Student: The target is ribonuclease VapC from Actinomycetota.

Target sequence: MIVVDASAAVHLALRDALPRLGPHDAVAPSLLWSETTSAIRHLAWRGDLEQELAERTVRALAEAPIRREPPSSLSLDALRVAARLGWVRTYDAEYLALAERLEVPLLTLDARLSRTARELVGLVPPDSI

Starting antibody Fv, with heavy (HC) and light (LC) chains each numbered sequentially: VH: EVQLLESGGGLVQPGGSLRLSCAASGFTLSDYAMGWVRQAPGKGLEWVSSIRRIDGSTYYADSVKGRFTISRDNSKNTLYLQMNSLRAEDTAVYYCAKALGSLSWGVFGYWGQGTLVTVSS VL: DIQMTQSPSSLSASVGDRVTITCRASQYIYLSLNWYQQKPGKAPKLLIYSADLLQSGVPSRFSGSGSGTDFTLTISSLQPEDFATYYCQQGLKRPITFGQGTKVEIK

Computed backbone of the complex, before any changes:
């Protein structure tokens, strides 16, 4: 079992590689789907992604083999994680809080979150997917 | 400065009981995952028990399930291992161990000096 | 359960030698592999965590490598204080499991 963040999920989606998550029993906070949709919209707004591909990518993420965890049980833990790490925002902290709760490593392509995960909850090397 | 001091080891007959204590200083014990690791004379390391930071859930090696109980007293900053129905194969040095960081659980960053438990007739 | 197999179980080496110890996990553990040093009569000491991250205060002659199932601890130039027993440990799943240990002795 691994936790997947938005950076890794978008990367896999754009490469048609989301099915590679199946053997790893991927899980994420509900935040993943709103965060990935926002990230995809940002790419389309910049002209880095055509609208039709953006829509297909969002659909692929909705159908991906990633289990959702309810956000109501995670908010306080994410606040505490962010406070311990000196972070202003709780979004990345939700992924860490879930990884800590489930005692599983985190898959991310974000450099700061990768360093933190590797030293704390554990890191899934991206090349292993 | 993280310090862990185990006590309560000794000689006990088979079927007997002991309670090990681990006095922690330099950190708040409830902020970290904690565990017990043992080493039989001339043998390797064996994980015995852990207690989670996040919810205080407890976990045990199959060899000790139903006989050993890990607990903590946050007011005394002390970890305990209650050992019941002791067997000869429980003879070991018992180490108290602290997780490396507050979000980690599978990395034993700091260890006490150990306390010897001898189970013999 | 994830079984950890170390190789060799013991070795003899001289000061200045390059020493390599291997550890194999029976299941895929990503980077969740730690290395400990234990001297006679002493508690274990964390050397390396997350396969290749050095613990604070550990000399740079110690290095770790590997991912997945195959991991290596390397001592680039063995020092007198490095004669000890070394353990690998997986931290991915309960039960937490250690390798059998590798004793590094004076040749």
């Amino acid at each position: 079992m691994i936790v997947v963040d938005a950076s890794a999920a978008v990367h896999l989606a754009l490469r048609d590689a989301l099915p590679r998550l199946g053997p790893h029993d991927a899980v994420a906070p509900s935040l993943l789907w709103s965060e990935t949709t926002s990230a995809i919209r940002h790419l389309a707004w910049r002209g880095d992604l055509e609208q039709e591909l953006a829509e297909r990518t969002v659909r692929a993420l909705a159908e991906a083999p990633i289990r959702r965890e309810p956000p109501s049980s995670l908010s306080l833990d994410a606040l505490r994680v962010a406070a311990r790490l000196g972070w202003v925002r709780t979004y990345d902290a939700e992924y860490l809080a879930l990884a800590e709760r489930l005692e599983v490593p985190l898959l991310t392509l974000d450099a700061r979150l990768s360093r933190t995960a590797r030293e704390l909850v554990g890191l899934v090397p991206p090349d292993s997917i | 400065e993280v310090q862990l001091l185990e006590s309560g080891g000794g000689l006990v007959q088979p079927g007997g009981s002991l309670r090990l204590s681990c006095a922690a200083s330099g950190f708040t014990l409830s902020d970290y995952a904690m565990g017990w690791v043992r080493q039989a004379p001339g043998k390797g390391l064996e994980w015995v028990s852990s207690i989670r930071r996040i919810d205080g859930s407890t976990y045990y090696a199959d060899s000790v399930k139903g006989r050993f109980t890990i607990s903590r007293d946050n007011s005394k900053n002390t970890l305990y291992l209650q050992m019941n129905s002791l067997r000869a194969e429980d003879t070991a040095v018992y180490y108290c161990a602290k997780a490396l960081g507050s979000l980690s659980w599978g990395v034993f960053g700091y260890w006490g000096q150990g306390t010897l438990v001898t189970v013999s007739s | 359960d994830i079984q950890m197999t170390q190789s060799p179980s013991s070795l003899s080496a001289s000061v200045g030698d390059r020493v390599t110890i291997t550890c194999r996990a029976s299941q895929y553990i990503y980077l969740s592999l730690n290395w400990y040093q234990q001297k006679p009569g002493k508690a274990p000491k964390l050397l390396i965590y997350s396969a290749d991250l050095l613990q604070s205060g550990v000399p740079s002659r110690f290095s770790g490598s590997g991912s997945g199932t195959d991991f290596t601890l390397t001592i680039s130039s063995l020092q007198p204080e490095d004669f000890a027993t070394y353990y690998c440990q997986q931290g991915l799943k309960r039960p937490i499991t250690f390798g059998q240990g590798t004793k590094v002795e004076i040749k």

Tutor: Every structure and binding outcome here is a computed prediction, not a measurement.

Student: What happens in the first step, HC L103W/LC Y30W?

Tutor: Predicted affinity decreases. HC L103 rests against target V81 and L120, while LC Y30 lies among target I2, P105, V124 and P125 and hydrogen-bonds to H24. Tryptophan may be too bulky at either site, but the variant has no reliable modelled placement to check.

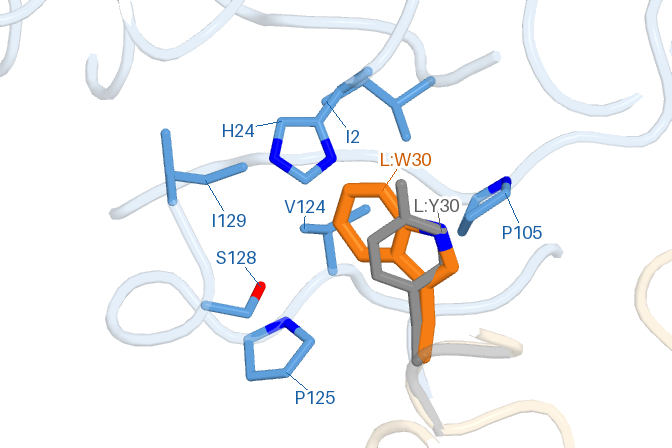
LC Y30W overlaid on the earlier pose near target I2, H24 and P105, with the old side chain gray, the new orange and target residues blue. These views use one predicted model apiece and draw its polar contacts as dashes; some don't hold up in repeat predictions, and the text doesn't count them.

Student: What about HC R52F/LC Y28F?

Tutor: The pair is predicted to be harmful. HC R52 forms a salt bridge with target E103 and hydrogen-bonds to the backbone of E100 and R101; LC Y28 touches target S128. The new binding mode is uncertain, but phenylalanine cannot supply arginine's polar interactions.

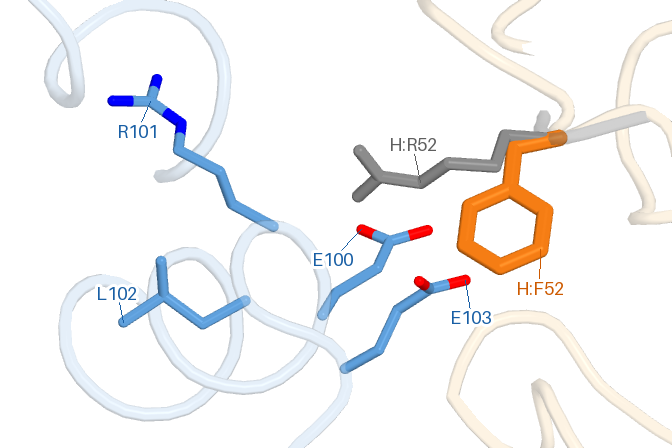
HC R52F overlaid on the earlier pose near target E100, R101 and E103.

Student: And HC R53Q/LC L31A?

Tutor: Predicted affinity decreases, and the antibody is not placed reliably. Glutamine removes a positive charge near target R84, but also gives up the salt bridge to E100. Alanine shortens a side chain that touches target L123 and P125. Either loss could matter.

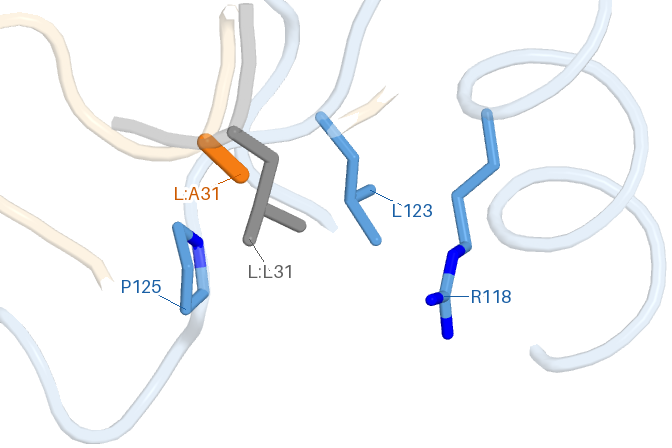
LC L31A beside target L123 and P125.

Student: How does HC D31E/LC L31N fare?

Tutor: Predicted affinity increases, making this the best design so far. LC N31 still touches target L123 and adds a hydrogen bond to its backbone, while HC W105 gains contact with target V121. These gains may outweigh the loss of HC D31's salt bridge to target R84, which glutamate does not hold steadily in this model.

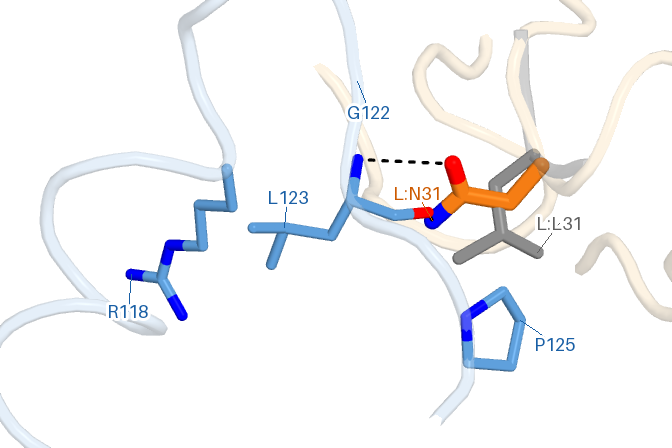
LC L31N beside target G122, L123 and P125.

Student: From there, what does LC L53F/R94I do?

Tutor: It is predicted to be very harmful, leaving no dependable arrangement. LC L53 contacts target R118, and LC R94 pairs with target E103. Isoleucine cannot make that salt bridge, although phenylalanine may share the blame.

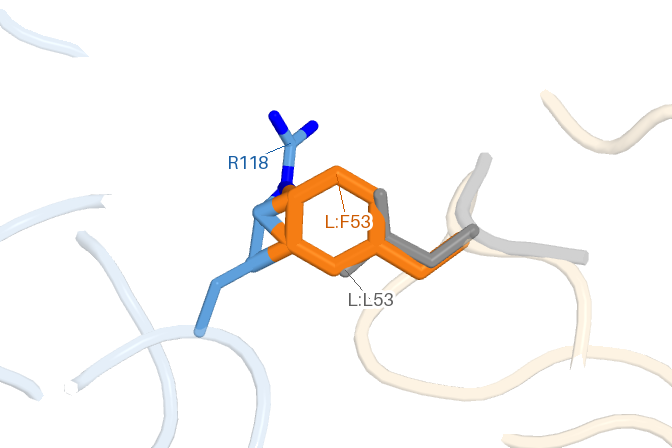
LC L53F beside target R118.

Student: And HC L103T/LC R94Y?

Tutor: Predicted affinity decreases sharply. The new contacts are unclear, but tyrosine also removes a charge facing target E103, and threonine offers less nonpolar surface where leucine meets target E100 and L120.

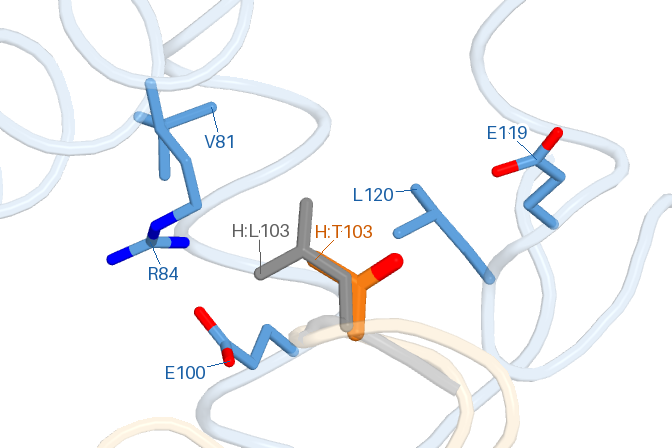
HC L103T overlaid on the earlier pose near target V81, E100 and L120.

Student: What comes of LC S32L/R94K?

Tutor: Predicted affinity increases greatly, and both replacements are kept. LC position 32 trades a hydrogen bond to target V121's backbone for packing against target P105 and G122, while lysine preserves the bridge to target E103. Elsewhere, HC I54, L100 and S102 gain contacts with target E100, R118 and E119, respectively. Leucine plausibly seats the interface better by covering a nonpolar patch.

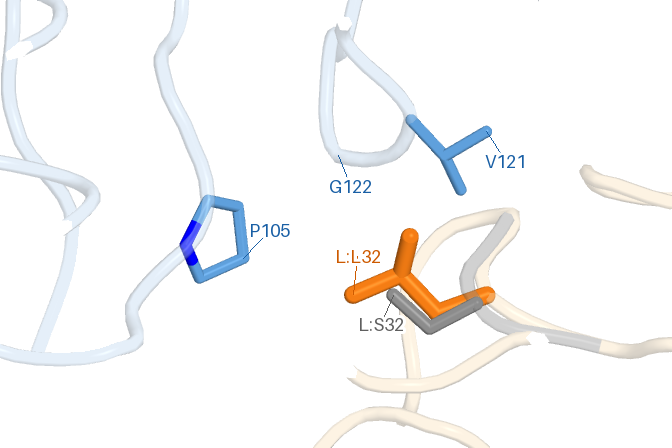
LC S32L beside target P105, V121 and G122.

Student: What about HC L100D/LC L32K?

Tutor: This is predicted to be strongly harmful, with no trustworthy binding mode. HC L100 leans on target R118, and LC L32 on target P105 and G122. Aspartate could in principle pair with arginine, but burying charges where leucines pack is probably costly.

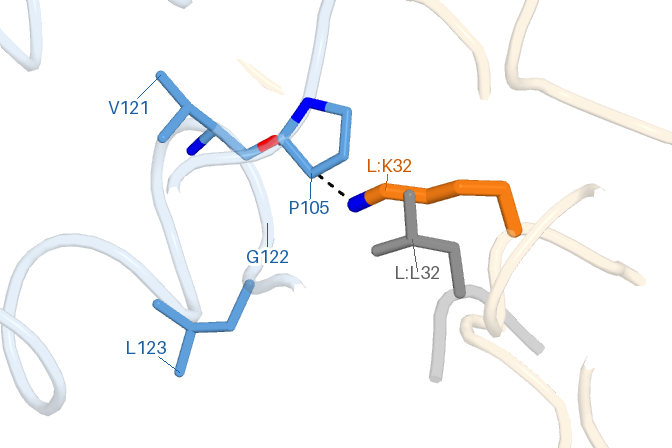
LC L32K beside target P105 and G122.

Student: And HC Y59N/L103V?

Tutor: Predicted affinity decreases steeply. HC Y59 only grazes target E103, whereas HC L103 reaches target V81, L85 and L120. Valine may be too short for that hydrophobic patch, though the variant's structure is too uncertain to confirm it.

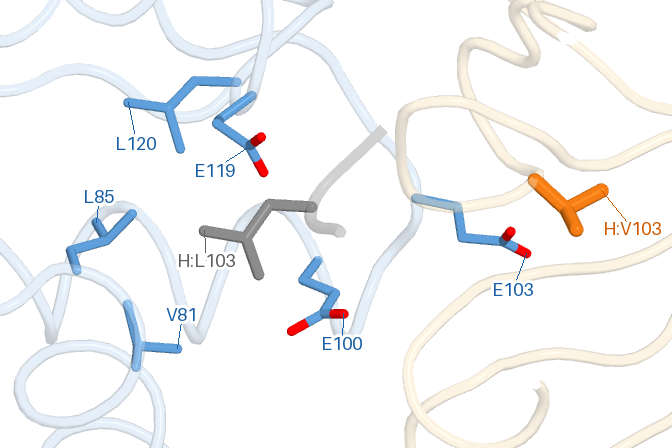
HC L103V overlaid on the earlier pose near target V81, L85 and L120.

Student: What does HC E31D/LC L32S do?

Tutor: Restoring these starting residues is predicted to be very harmful. HC E31 by now forms a salt bridge with target R84, and aspartate keeps it. Serine, however, loses the packing against target P105 and G122, and HC contacts with target R118 and E119 are lost too. That points toward LC L32 without isolating it.

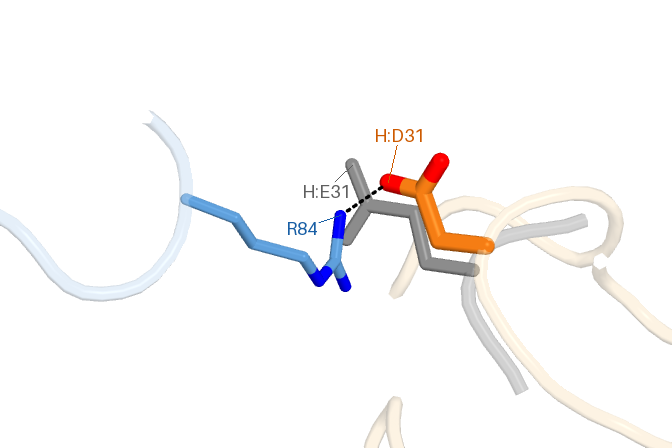
HC E31D beside target R84.

Student: How about HC Y59N/LC N31Y?

Tutor: Predicted affinity decreases greatly, and the placement becomes unreliable. Tyrosine may not fit where LC N31 bonds to target L123's backbone. Still, both variants containing HC Y59N fare badly, so that position may matter more than its faint contact with target E103 suggests.

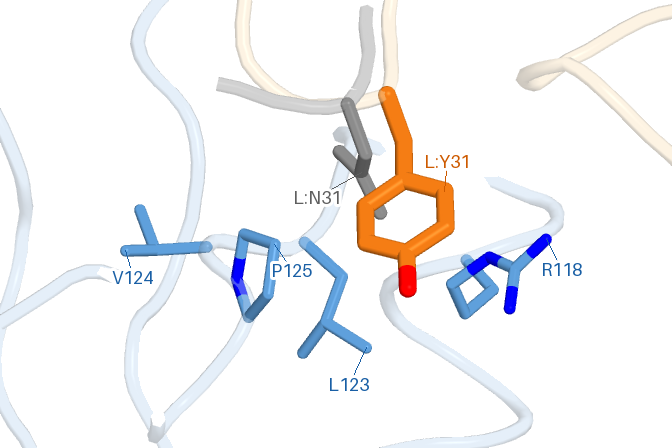
LC N31Y beside target L123, V124 and P125.

Student: And HC S104K/W105L?

Tutor: The step is predicted to be very harmful. Lysine keeps serine's contact with target V121 and adds a bond to its backbone, but leucine holds none of tryptophan's contacts with target A99, E100, E103 and V104. The antibody shifts, losing contacts with target R118 and E119. The ring may help anchor this loop.

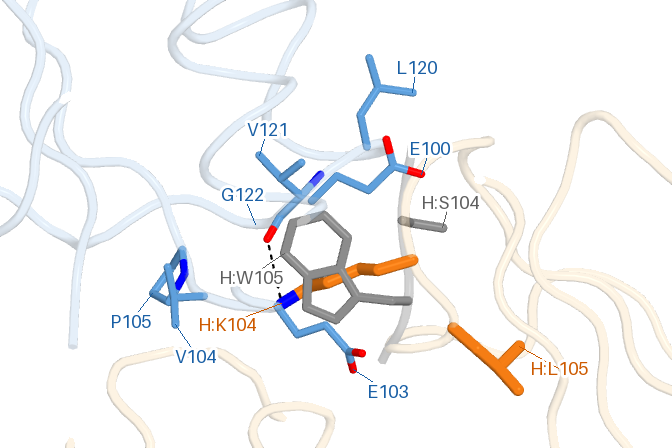
HC S104K/W105L beside target E100, E103, V104 and V121.

Student: What happens with HC W105H/LC S50I?

Tutor: Predicted affinity decreases. Isoleucine sits against target V121, which serine hardly reaches, but histidine retains only target E103 among tryptophan's partners, and HC L103 loses target V81. The smaller, more polar ring probably covers too little.

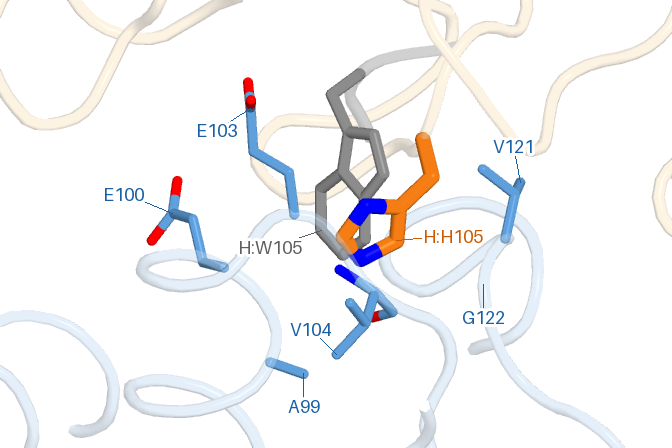
HC W105H beside target A99, E100, E103 and V104.

Student: And HC L100V/LC Y30W?

Tutor: Predicted affinity decreases sharply, without a credible model of the complex. Valine may fall short of target R118, which leucine touches. Tryptophan may disturb LC Y30's hydrogen bond to target H24 and its fit among target I2, P105, V124 and I129.

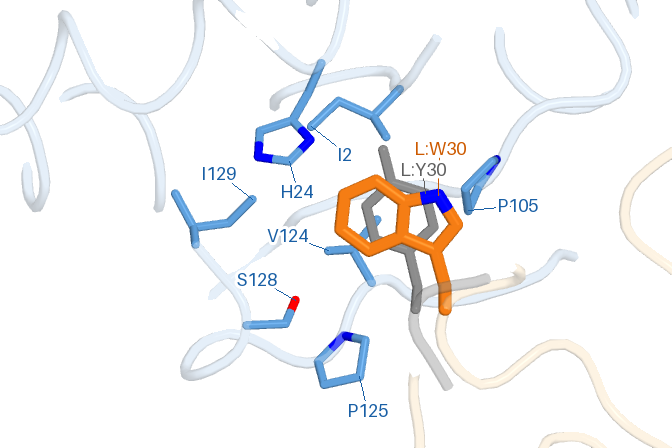
LC Y30W beside target I2, H24, P105 and V124.

Student: What about HC W105Y/LC Y49S?

Tutor: The pair is predicted to be helpful and becomes the best design so far. HC Y105 keeps contact with target E103 and V104, trades A99 and E100 for V121, and hydrogen-bonds to V104's backbone. HC L103 also gains a backbone bond with target V121. LC S49 gives up tyrosine's packing against target R118 and V121, perhaps leaving the HC loop room to settle, so either replacement could contribute.

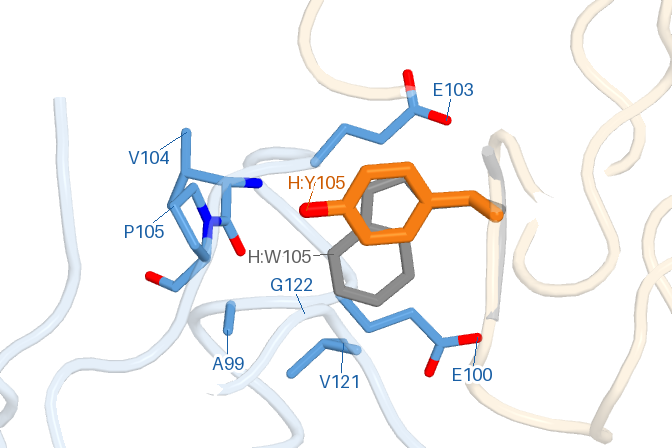
HC W105Y beside target E103, V104 and V121.

Student: How does HC L103G/LC Y30K fare?

Tutor: It is predicted to be severely harmful, and the resulting geometry is uncertain. Glycine removes the side chain nestled among target V81, L85, L96 and L120, while lysine replaces a ring with a charge in the largely nonpolar site around target I2 and V124. Both probably weaken packing.

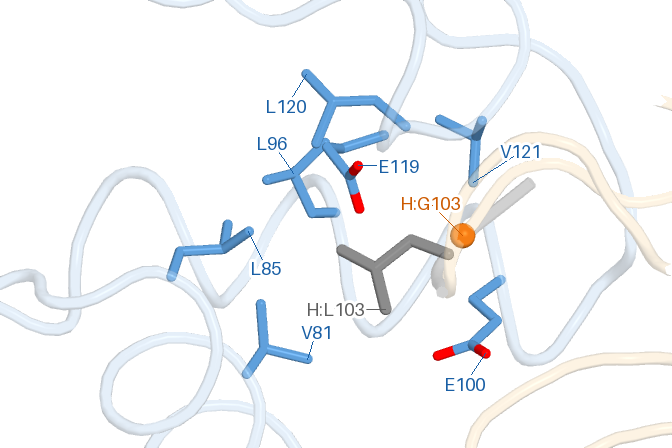
HC L103G overlaid on the earlier pose near target V81, L85, L96 and L120.

Student: And HC R53N/I54R?

Tutor: Predicted affinity decreases greatly. Asparagine loses the salt bridge to target E100. HC R54 keeps isoleucine's packing against target E100 and R101 and gains a bridge to D77, but brings like charge close to R101. HC L103 and Y105 also lose bonds to the target backbone, so the new bridge apparently cannot compensate.

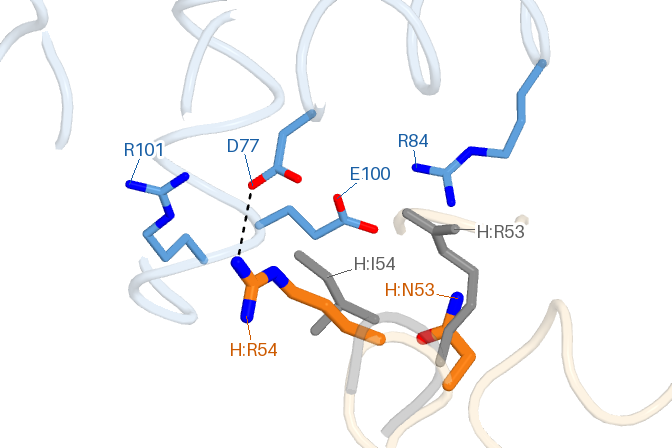
HC R53N/I54R beside target D77, R84, E100 and R101.

Student: Which design is best overall?

Tutor: The one carrying HC D31E/W105Y and LC L31N/S32L/Y49S/R94K. Its predicted affinity is far above the start's, and its interface is modelled with confidence.

Final sequence: VH: EVQLLESGGGLVQPGGSLRLSCAASGFTLSEYAMGWVRQAPGKGLEWVSSIRRIDGSTYYADSVKGRFTISRDNSKNTLYLQMNSLRAEDTAVYYCAKALGSLSYGVFGYWGQGTLVTVSS VL: DIQMTQSPSSLSASVGDRVTITCRASQYIYNLLNWYQQKPGKAPKLLISSADLLQSGVPSRFSGSGSGTDFTLTISSLQPEDFATYYCQQGLKKPITFGQGTKVEIK

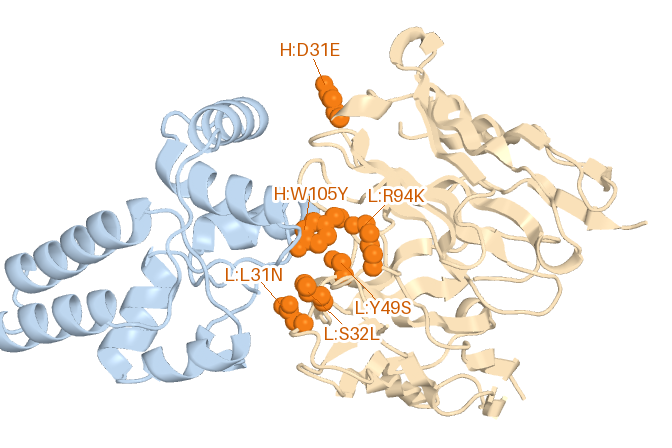
The whole final complex, with the target pale blue, the binder pale orange and side chains that differ from the start as orange spheres.

Student: What does this target want from a binder?

Tutor: Because the replacements come in pairs, preferences at single positions are inferences. The predictions favor a closely fitted hydrophobic center: leucine at HC 103 against target V81, L85, L96 and L120, and leucine at LC 32 against target P105 and G122. They also favor side chains that fit closely and hydrogen-bond, with LC Y30 at target H24, HC Y105 at target V104's backbone and LC N31 at target L123's backbone.

Around these, they favor complementary charges: HC R52 and LC K94 facing target E103, HC R53 facing target E100, and an acidic residue at HC 31 facing target R84. They disfavor removing those positive charges, resizing HC L103, exchanging LC Y30 for tryptophan, shrinking HC 105 to leucine or histidine, and putting charges at packing positions such as LC 30, LC 32, HC 54 and HC 100.